# Editing a minibinder against a Sneathiella SCP domain

The target was an SCP domain-containing protein from Sneathiella, possibly just one domain of it. Its site comprised an exposed strand edge bearing a tryptophan, flanked by loops and helices.

Target sequence: MSLITETTKGLNAERAKAGLPPLTPDDRLMQSAQQHSDFMDKAKTLTHQGENEPPFDQRIRNAGYVSSYEEENIAWTTGGAQEVVKLWMGDKPHRDNILNPKITNLGLGISPPENTGDASTARYWALDLAAPLG

Starting minibinder, 77 residues: QLVYEIELTANGKVLRAIIDAESGRISVPPHGGGASREVMALFPELHRQLRAAPEEERERLIAEYARKLRAVYEASQ

Predicted complex (target, then binder):
């Protein structure tokens, strides 16, 4: 099971515990999240918006997703899917984004690619969360 | 417990790092600001050293890198 699939499953398990419907992966959000994780890894910075980069709401729209609501979680970790879910759920602002009843879709990006390195390889993570307009 | 939390504060901004000294696992959740290239460079180095270090050296390494991180983070703010 890929890191992205495993993380999606873990996020949706947390939502189920809170009585919320699961989030559905969306290819446009996957594109926006992957582009940002690639940016952070290339720049070696951990930030929602890098130099000469649009903010995350514009990145989502640039990927073709017209949102009524959007949020973004990011992280850097040497851990895997379980660790990133635990990290975000253990921090109130990040947990609130994941457990927001307004969102319906997610996109996840990681860099470097999951088939690089081993279980302790450090990666930049981006999670875009959104609900479509209409 | 072998889990440590480093909290860096400068100019009203906060960066946290969570460190499992036994496994060498490090996680950085951004909190408000972000972390510059200079700050982020220190985490892979600490991770590598923790994985190679004998048990009795781990707390010293974490304290050493907490000092380095504070200096670099303050300079970056």
């Amino acid at each position: 099971m890929s890191l992205i699939t495993e993380t999606t499953k873990g996020l949706n398990a947390e939502r189920a515990k809170a009585g919320l419907p699961p989030l559905t992966p969306d290819d446009r959000l996957m594109q926006s999240a992957q582009q940002h994780s690639d940016f952070m890894d290339k720049a070696k910075t951990l930030t929602h918006q890098g130099e000469n980069e649009p903010p995350f709401d514009q990145r989502i729209r640039n990927a073709g997703y017209v949102s009524s609501y959007e949020e973004e979680n990011i992280a850097w970790t040497t851990g895997g899917a379980q660790e990133v879910v635990k990290l975000w759920m253990g921090d109130k602002p990040h947990r609130d984004n994941i457990l927001n009843p307004k969102i319906t879709n997610l996109g996840l990006g990681i860099s470097p690619p999951e088939n690089t390195g081993d279980a302790s390889t450090a990666r930049y993570w981006a999670l875009d969360l959104a609900a479509p307009l209409g | 417990q072998l889990v440590y939390e480093i909290e860096l504060t400068a100019n009203g901004k906060v960066l946290r790092a969570i460190i499992d000294a036994e496994s060498g696992r490090i996680s950085v959740p951004p909190h408000g600001g972000g972390a510059s290239r200079e700050v982020m460079a220190l985490f892979p180095e600490l991770h590598r050293q923790l994985r190679a270090a004998p048990e009795e050296e781990r707390e010293r390494l974490i304290a050493e890198y907490a000092r380095k991180l504070r200096a670099v983070y303050e300079a970056s703010q």

The binder's third strand paired with the backbone of target W76 and T78, while its first helix covered the W76 side chain. All structures and binding outcomes here were computed, and none came from an assay.

## 1. H31N and P44V

The predicted change in binding for H31N with P44V was an increase. Binder H31 had only grazed target D91 and P93, whereas N31 settled against P93. In the binder's helix, V44 touched target W76 less than proline had, but removing a proline may have steadied the helix. Neither edit could be credited alone, and both were carried forward.

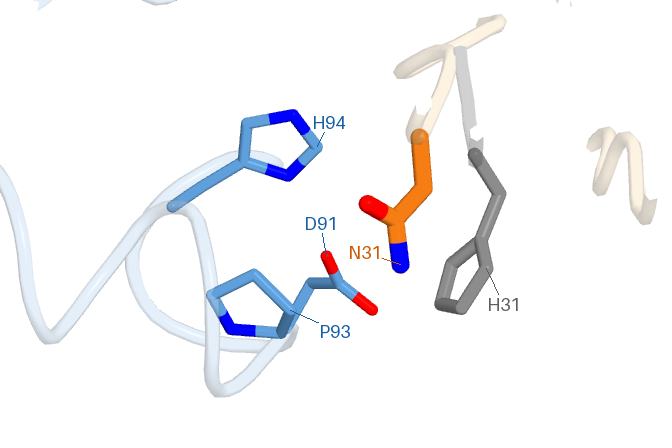
H31N near target D91, P93 and H94, with the old side chain gray, the new one orange and target residues blue. Throughout, dashed lines are the polar contacts of just the one model drawn; a bond that most other predictions lack is treated as absent in the text.

## 2. E7R and R37P

With E7R and R37P included, the candidate was predicted to underperform the running best. Binder position 7 made no steady target contact either way. P37 still leaned on target K44 but lost arginine's hydrogen bond to the A43 backbone. The pair also removed a positive charge from this helix, so the cause remained open.

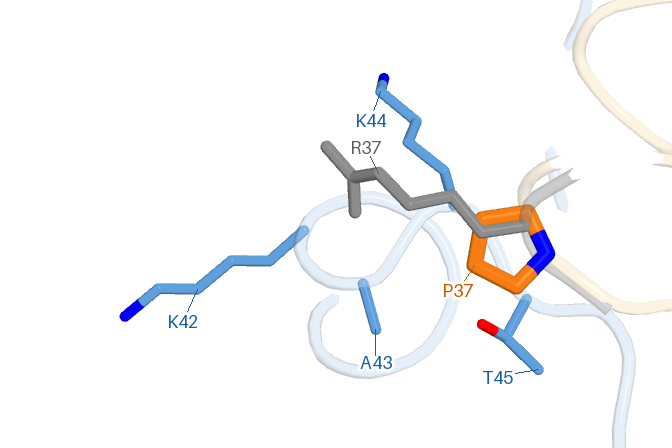
R37P beside target K42, A43, K44 and T45.

## 3. I18T and I26Y

Given I18T and I26Y, the binder was expected to bind far worse. T18 lost a light touch on target L87. Y26 still lay against target W76, but its backbone bonded there instead of to T77 and T78, suggesting that the bulky ring disturbed the strand pairing.

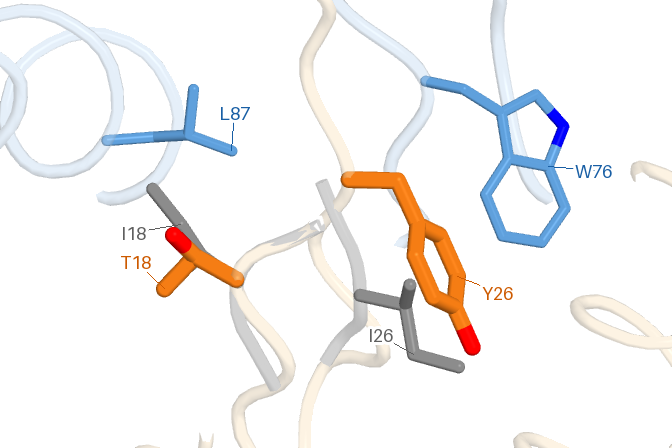
I26Y and I18T with target W76 and L87, the old binder laid onto the new pose.

## 4. I26N and V28W

I26N and V28W made for a far worse predicted binder. Binder I26 and V28 had both rested against target W76 and supplied the strand pairing. The candidate could not be placed reliably, so its contacts were unknown. A polar residue at 26 or crowding at 28 could have been responsible.

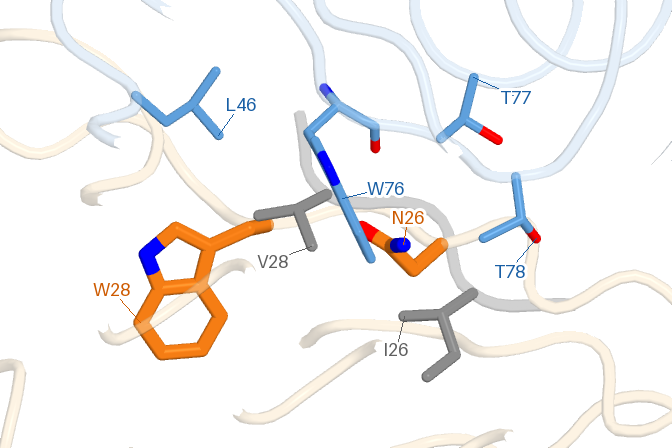
I26N and V28W laid onto the earlier design's pose, with target L46, W76, T77 and T78.

## 5. R37N and V44W

With R37N and V44W, computed binding came out weaker than for the running best. N37 stayed against target K44 but lost the bond to A43. Binder W44 reached target W76 and A122, and binder R25 gained a salt bridge to target E83. The added contacts apparently could not offset either the loss of arginine or the cost of fitting a large ring.

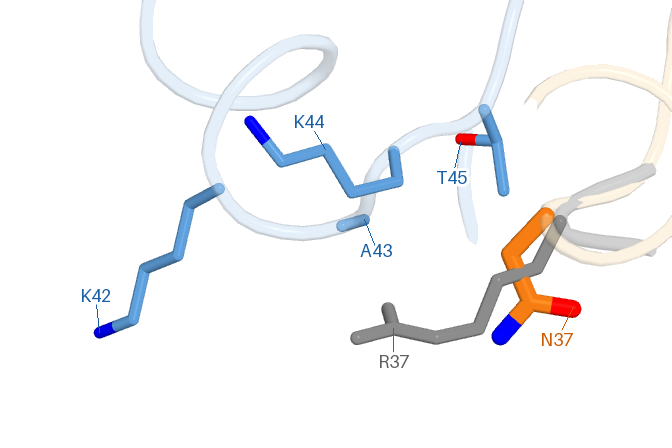
R37N beside target K42, A43, K44 and T45.

## 6. G24T

For G24T, the predicted effect was an increase in binding, and the edit was kept. Threonine, like glycine, only brushed target T78. Elsewhere, binder R25 gained a salt bridge to target E83, and binder H47 exchanged its hydrogen bond to target S120 for packing. Threonine suits strands better than flexible glycine does, so the benefit may have come from ordering the binder's strand.

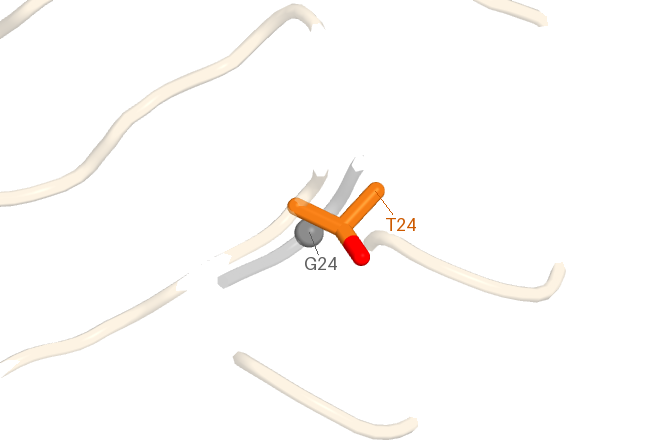
G24T, with no target residue close enough to be drawn.

## 7. P30I and F43I

Carrying P30I and F43I, the candidate was predicted to fall far behind the running best. I30 retained proline's contacts with target L46, I74 and H94, but I43 scarcely reached target W76, where phenylalanine had packed. Binder R25 and M40 also lost packing, although T24 gained contacts. Losing either the aromatic partner for W76 or proline's rigidity may have hurt.

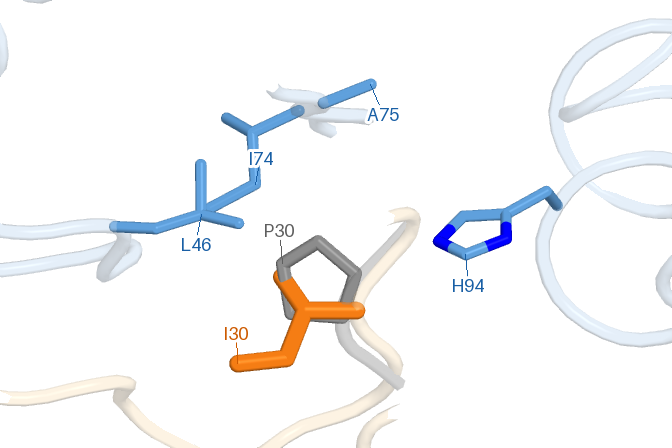
P30I among target L46, I74, A75 and H94.

## 8. R25L and H47S

Once given R25L and H47S, the binder was expected to bind worse. L25 traded the salt bridge to target E83 for packing against T77, E83 and L87, while the short S47 largely lost histidine's hold on target T78 and S120. The pose shifted, and binder I26 lost its backbone bonds to target T77 and T78. Either edit might have loosened this end of the interface.

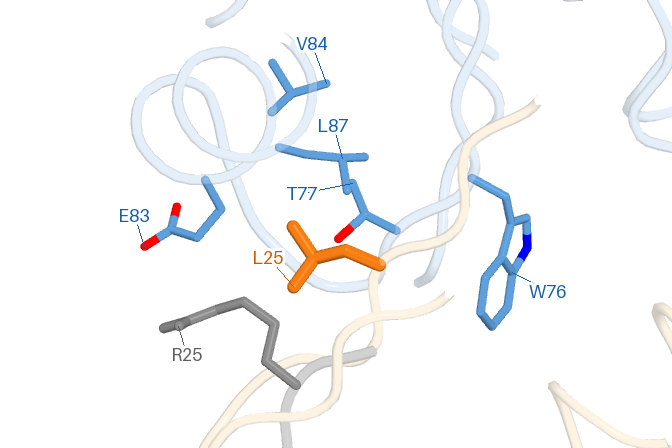
R25L with target T77, E83 and L87, the old binder laid onto the new pose.

## 9. M40L

Against this target, M40L made for a far worse binder in the prediction. Binder M40 had nestled among target K44, T45, L46, W76 and Y124. Leucine lost K44 and L46, and new contacts from binder A35, R37 and V44 did not compensate. As a lone edit, this suggested that the pocket needed methionine's flexible, unbranched shape as well as its hydrophobicity.

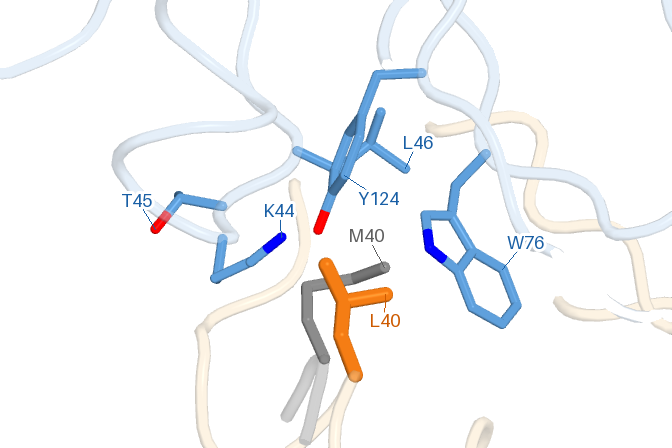
M40L among target K44, T45, L46, W76 and Y124.

## 10. R37K

With R37K, modelled binding came out about equal to the running best, and arginine stayed. K37 lay against target K44 without bonding to A43. That bond therefore seemed dispensable, and the earlier proline and asparagine candidates may instead have suffered from lost length, lost charge or their accompanying edits.

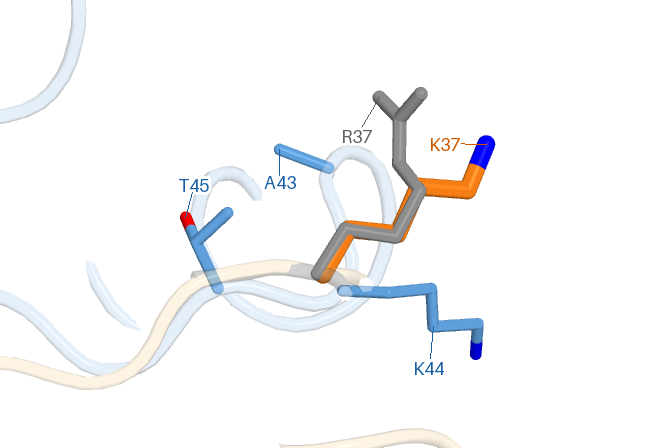
R37K beside target A43, K44 and T45.

## 11. T24I and R25N

For T24I with R25N, the computed change in binding was essentially none, and neither was kept. The binder's strand nevertheless slid by two residues. I24, where threonine had only grazed the target, took over I26's contacts with target W76, T77 and T78, while I26 moved to L46 and W76. N25 left target E83 for T77 and L87. The edge apparently accepted another register that still put isoleucine beside W76.

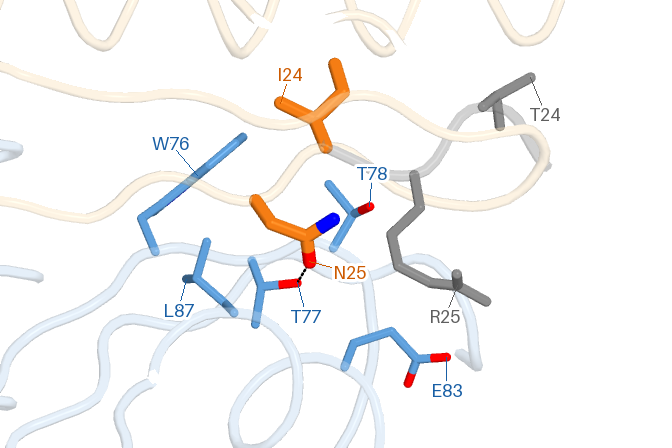
R25N and T24I with target W76, T77, T78, E83 and L87, the old binder laid onto the new pose.

## 12. S27T and N31H

With S27T and N31H in place, the candidate was predicted to trail the running best by a wide margin. T27 kept serine's hydrogen bond to target T77 but lost one to E83. H31 gave up the packing on target P93, and binder M40 lost target L46. The extra methyl may have crowded the paired strands, though reversing the earlier edit at 31 could also have mattered.

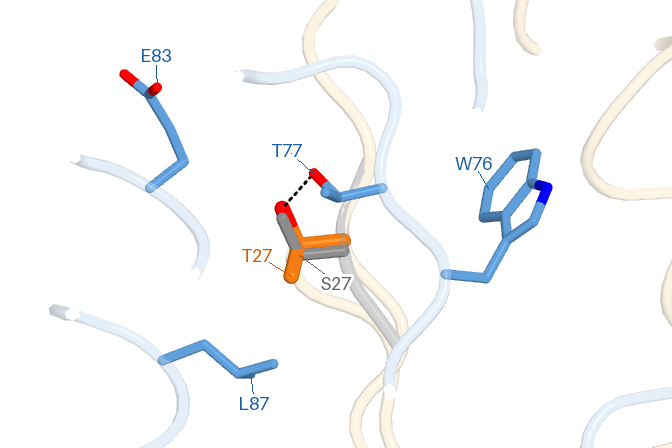
S27T among target W76, T77, E83 and L87.

## 13. S27T and P30T

Given S27T and P30T, the binder was expected to bind the target far worse. T30 preserved proline's contacts, while T27 again lost target E83 and pressed against T77. Binder N31 lost target P93, and binder M40 again lost L46. The repetition cast suspicion on S27T, although it was never tested alone.

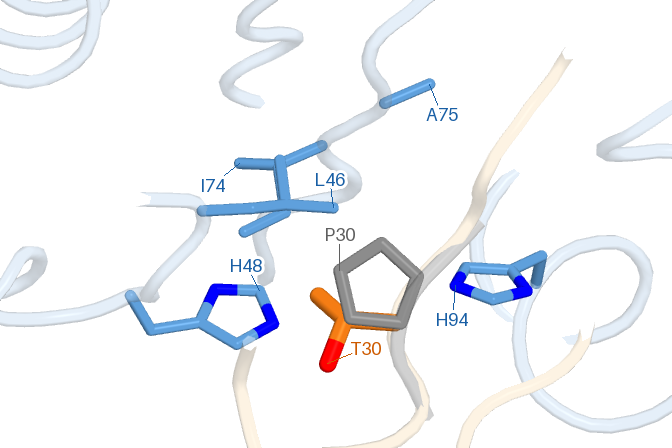
P30T among target L46, H48, I74, A75 and H94.

## 14. R25K and P29E

R25K and P29E made for a better predicted binder, and both were carried forward. K25 preserved the salt bridge to target E83. E29 kept proline's contact with target L87 and added packing and a hydrogen bond to H94, despite the like charge of nearby D91. Binder R16 gained a bond to the target L87 backbone, while binder S27 lost its bond to E83 and N31 its packing on P93, so neither seemed essential. Reaching H94 was a plausible, though unisolated, source of the gain.

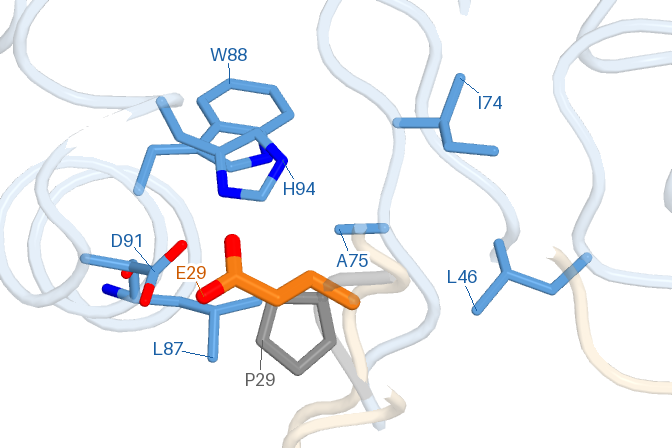
P29E near target L87, W88, D91 and H94.

## 15. V28A

With V28A, predicted binding came out level with the running best, and valine stayed. Alanine lost the packing against target L46 and W76 but kept the backbone bond to W76. The main chain seemed to do most of the work at this position.

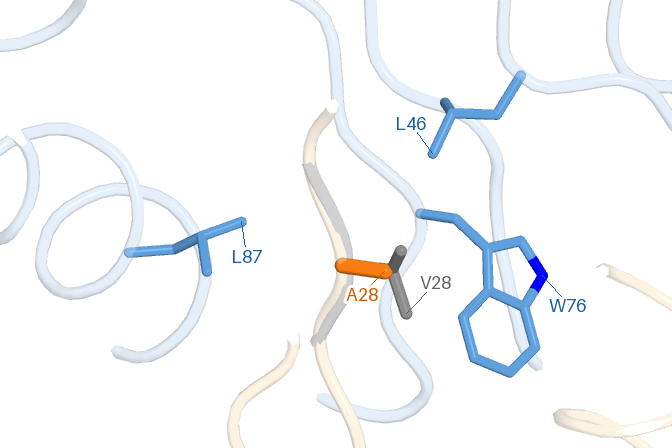
V28A beside target L46, W76 and L87.

## 16. A35K and R37E

The predicted change for A35K with R37E was a large decrease in binding. In the binder's loop, K35 kept the backbone bond to target L46. E37 lost arginine's bond to target A43 and only skimmed K44 and its neighbours. A preference for positive charge at 37 would fit every variant there, but the contacts did not explain it, since the nearby target lysines might have welcomed glutamate. A35K could have shared the blame.

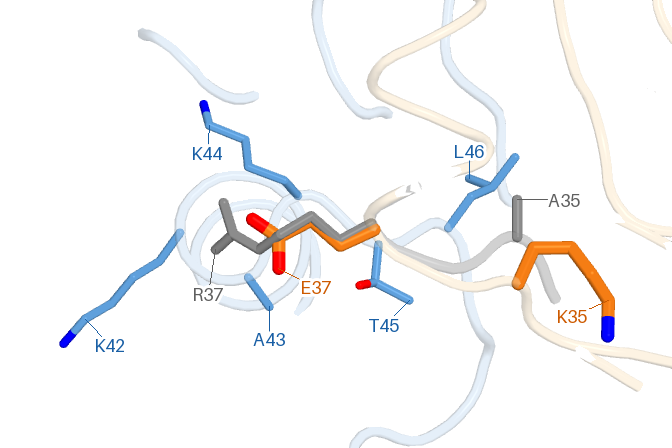
R37E and A35K beside target K42, A43, K44, T45 and L46.

## The final design and what the target favored

Candidate 14 was the overall best, carrying G24T, R25K, P29E, H31N and P44V. It was predicted to bind far better than the start, with a confidently modelled interface.

Final sequence: QLVYEIELTANGKVLRAIIDAESTKISVEPNGGGASREVMALFVELHRQLRAAPEEERERLIAEYARKLRAVYEASQ

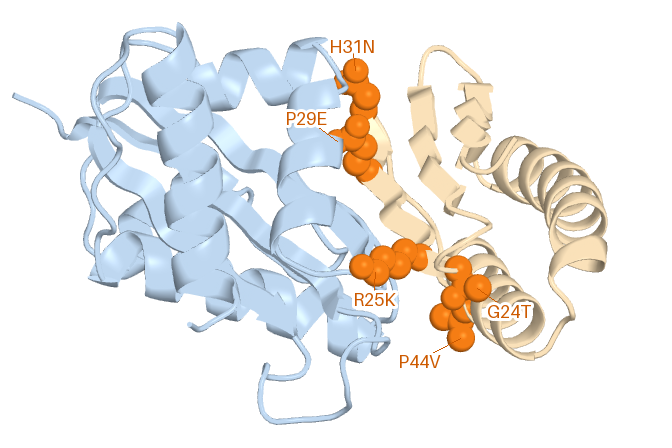
The whole final complex, with the target pale blue, the binder pale orange and side chains that differ from the start as orange spheres.

The predictions favored a binder strand paired with target W76 through T78, with binder I26, M40 and F43 gathered around the tryptophan. The clearest evidence, from lone edits, supported methionine over leucine at 40 and threonine over glycine at 24, while 28 accepted valine or alanine and 37 arginine or lysine. Paired edits more tentatively favored a positive residue at 25 facing target E83 in the original register, serine at 27 beside T77, glutamate at 29 reaching H94, and binder P30, N31 and V44.

The predictions argued most directly against leucine at binder position 40. With less certain attribution, they also disfavored aromatic or polar replacements at 26, threonine at 27, tryptophan at 28 or 44, loss of the ring at 43 or 47, and neutral or acidic residues at 37.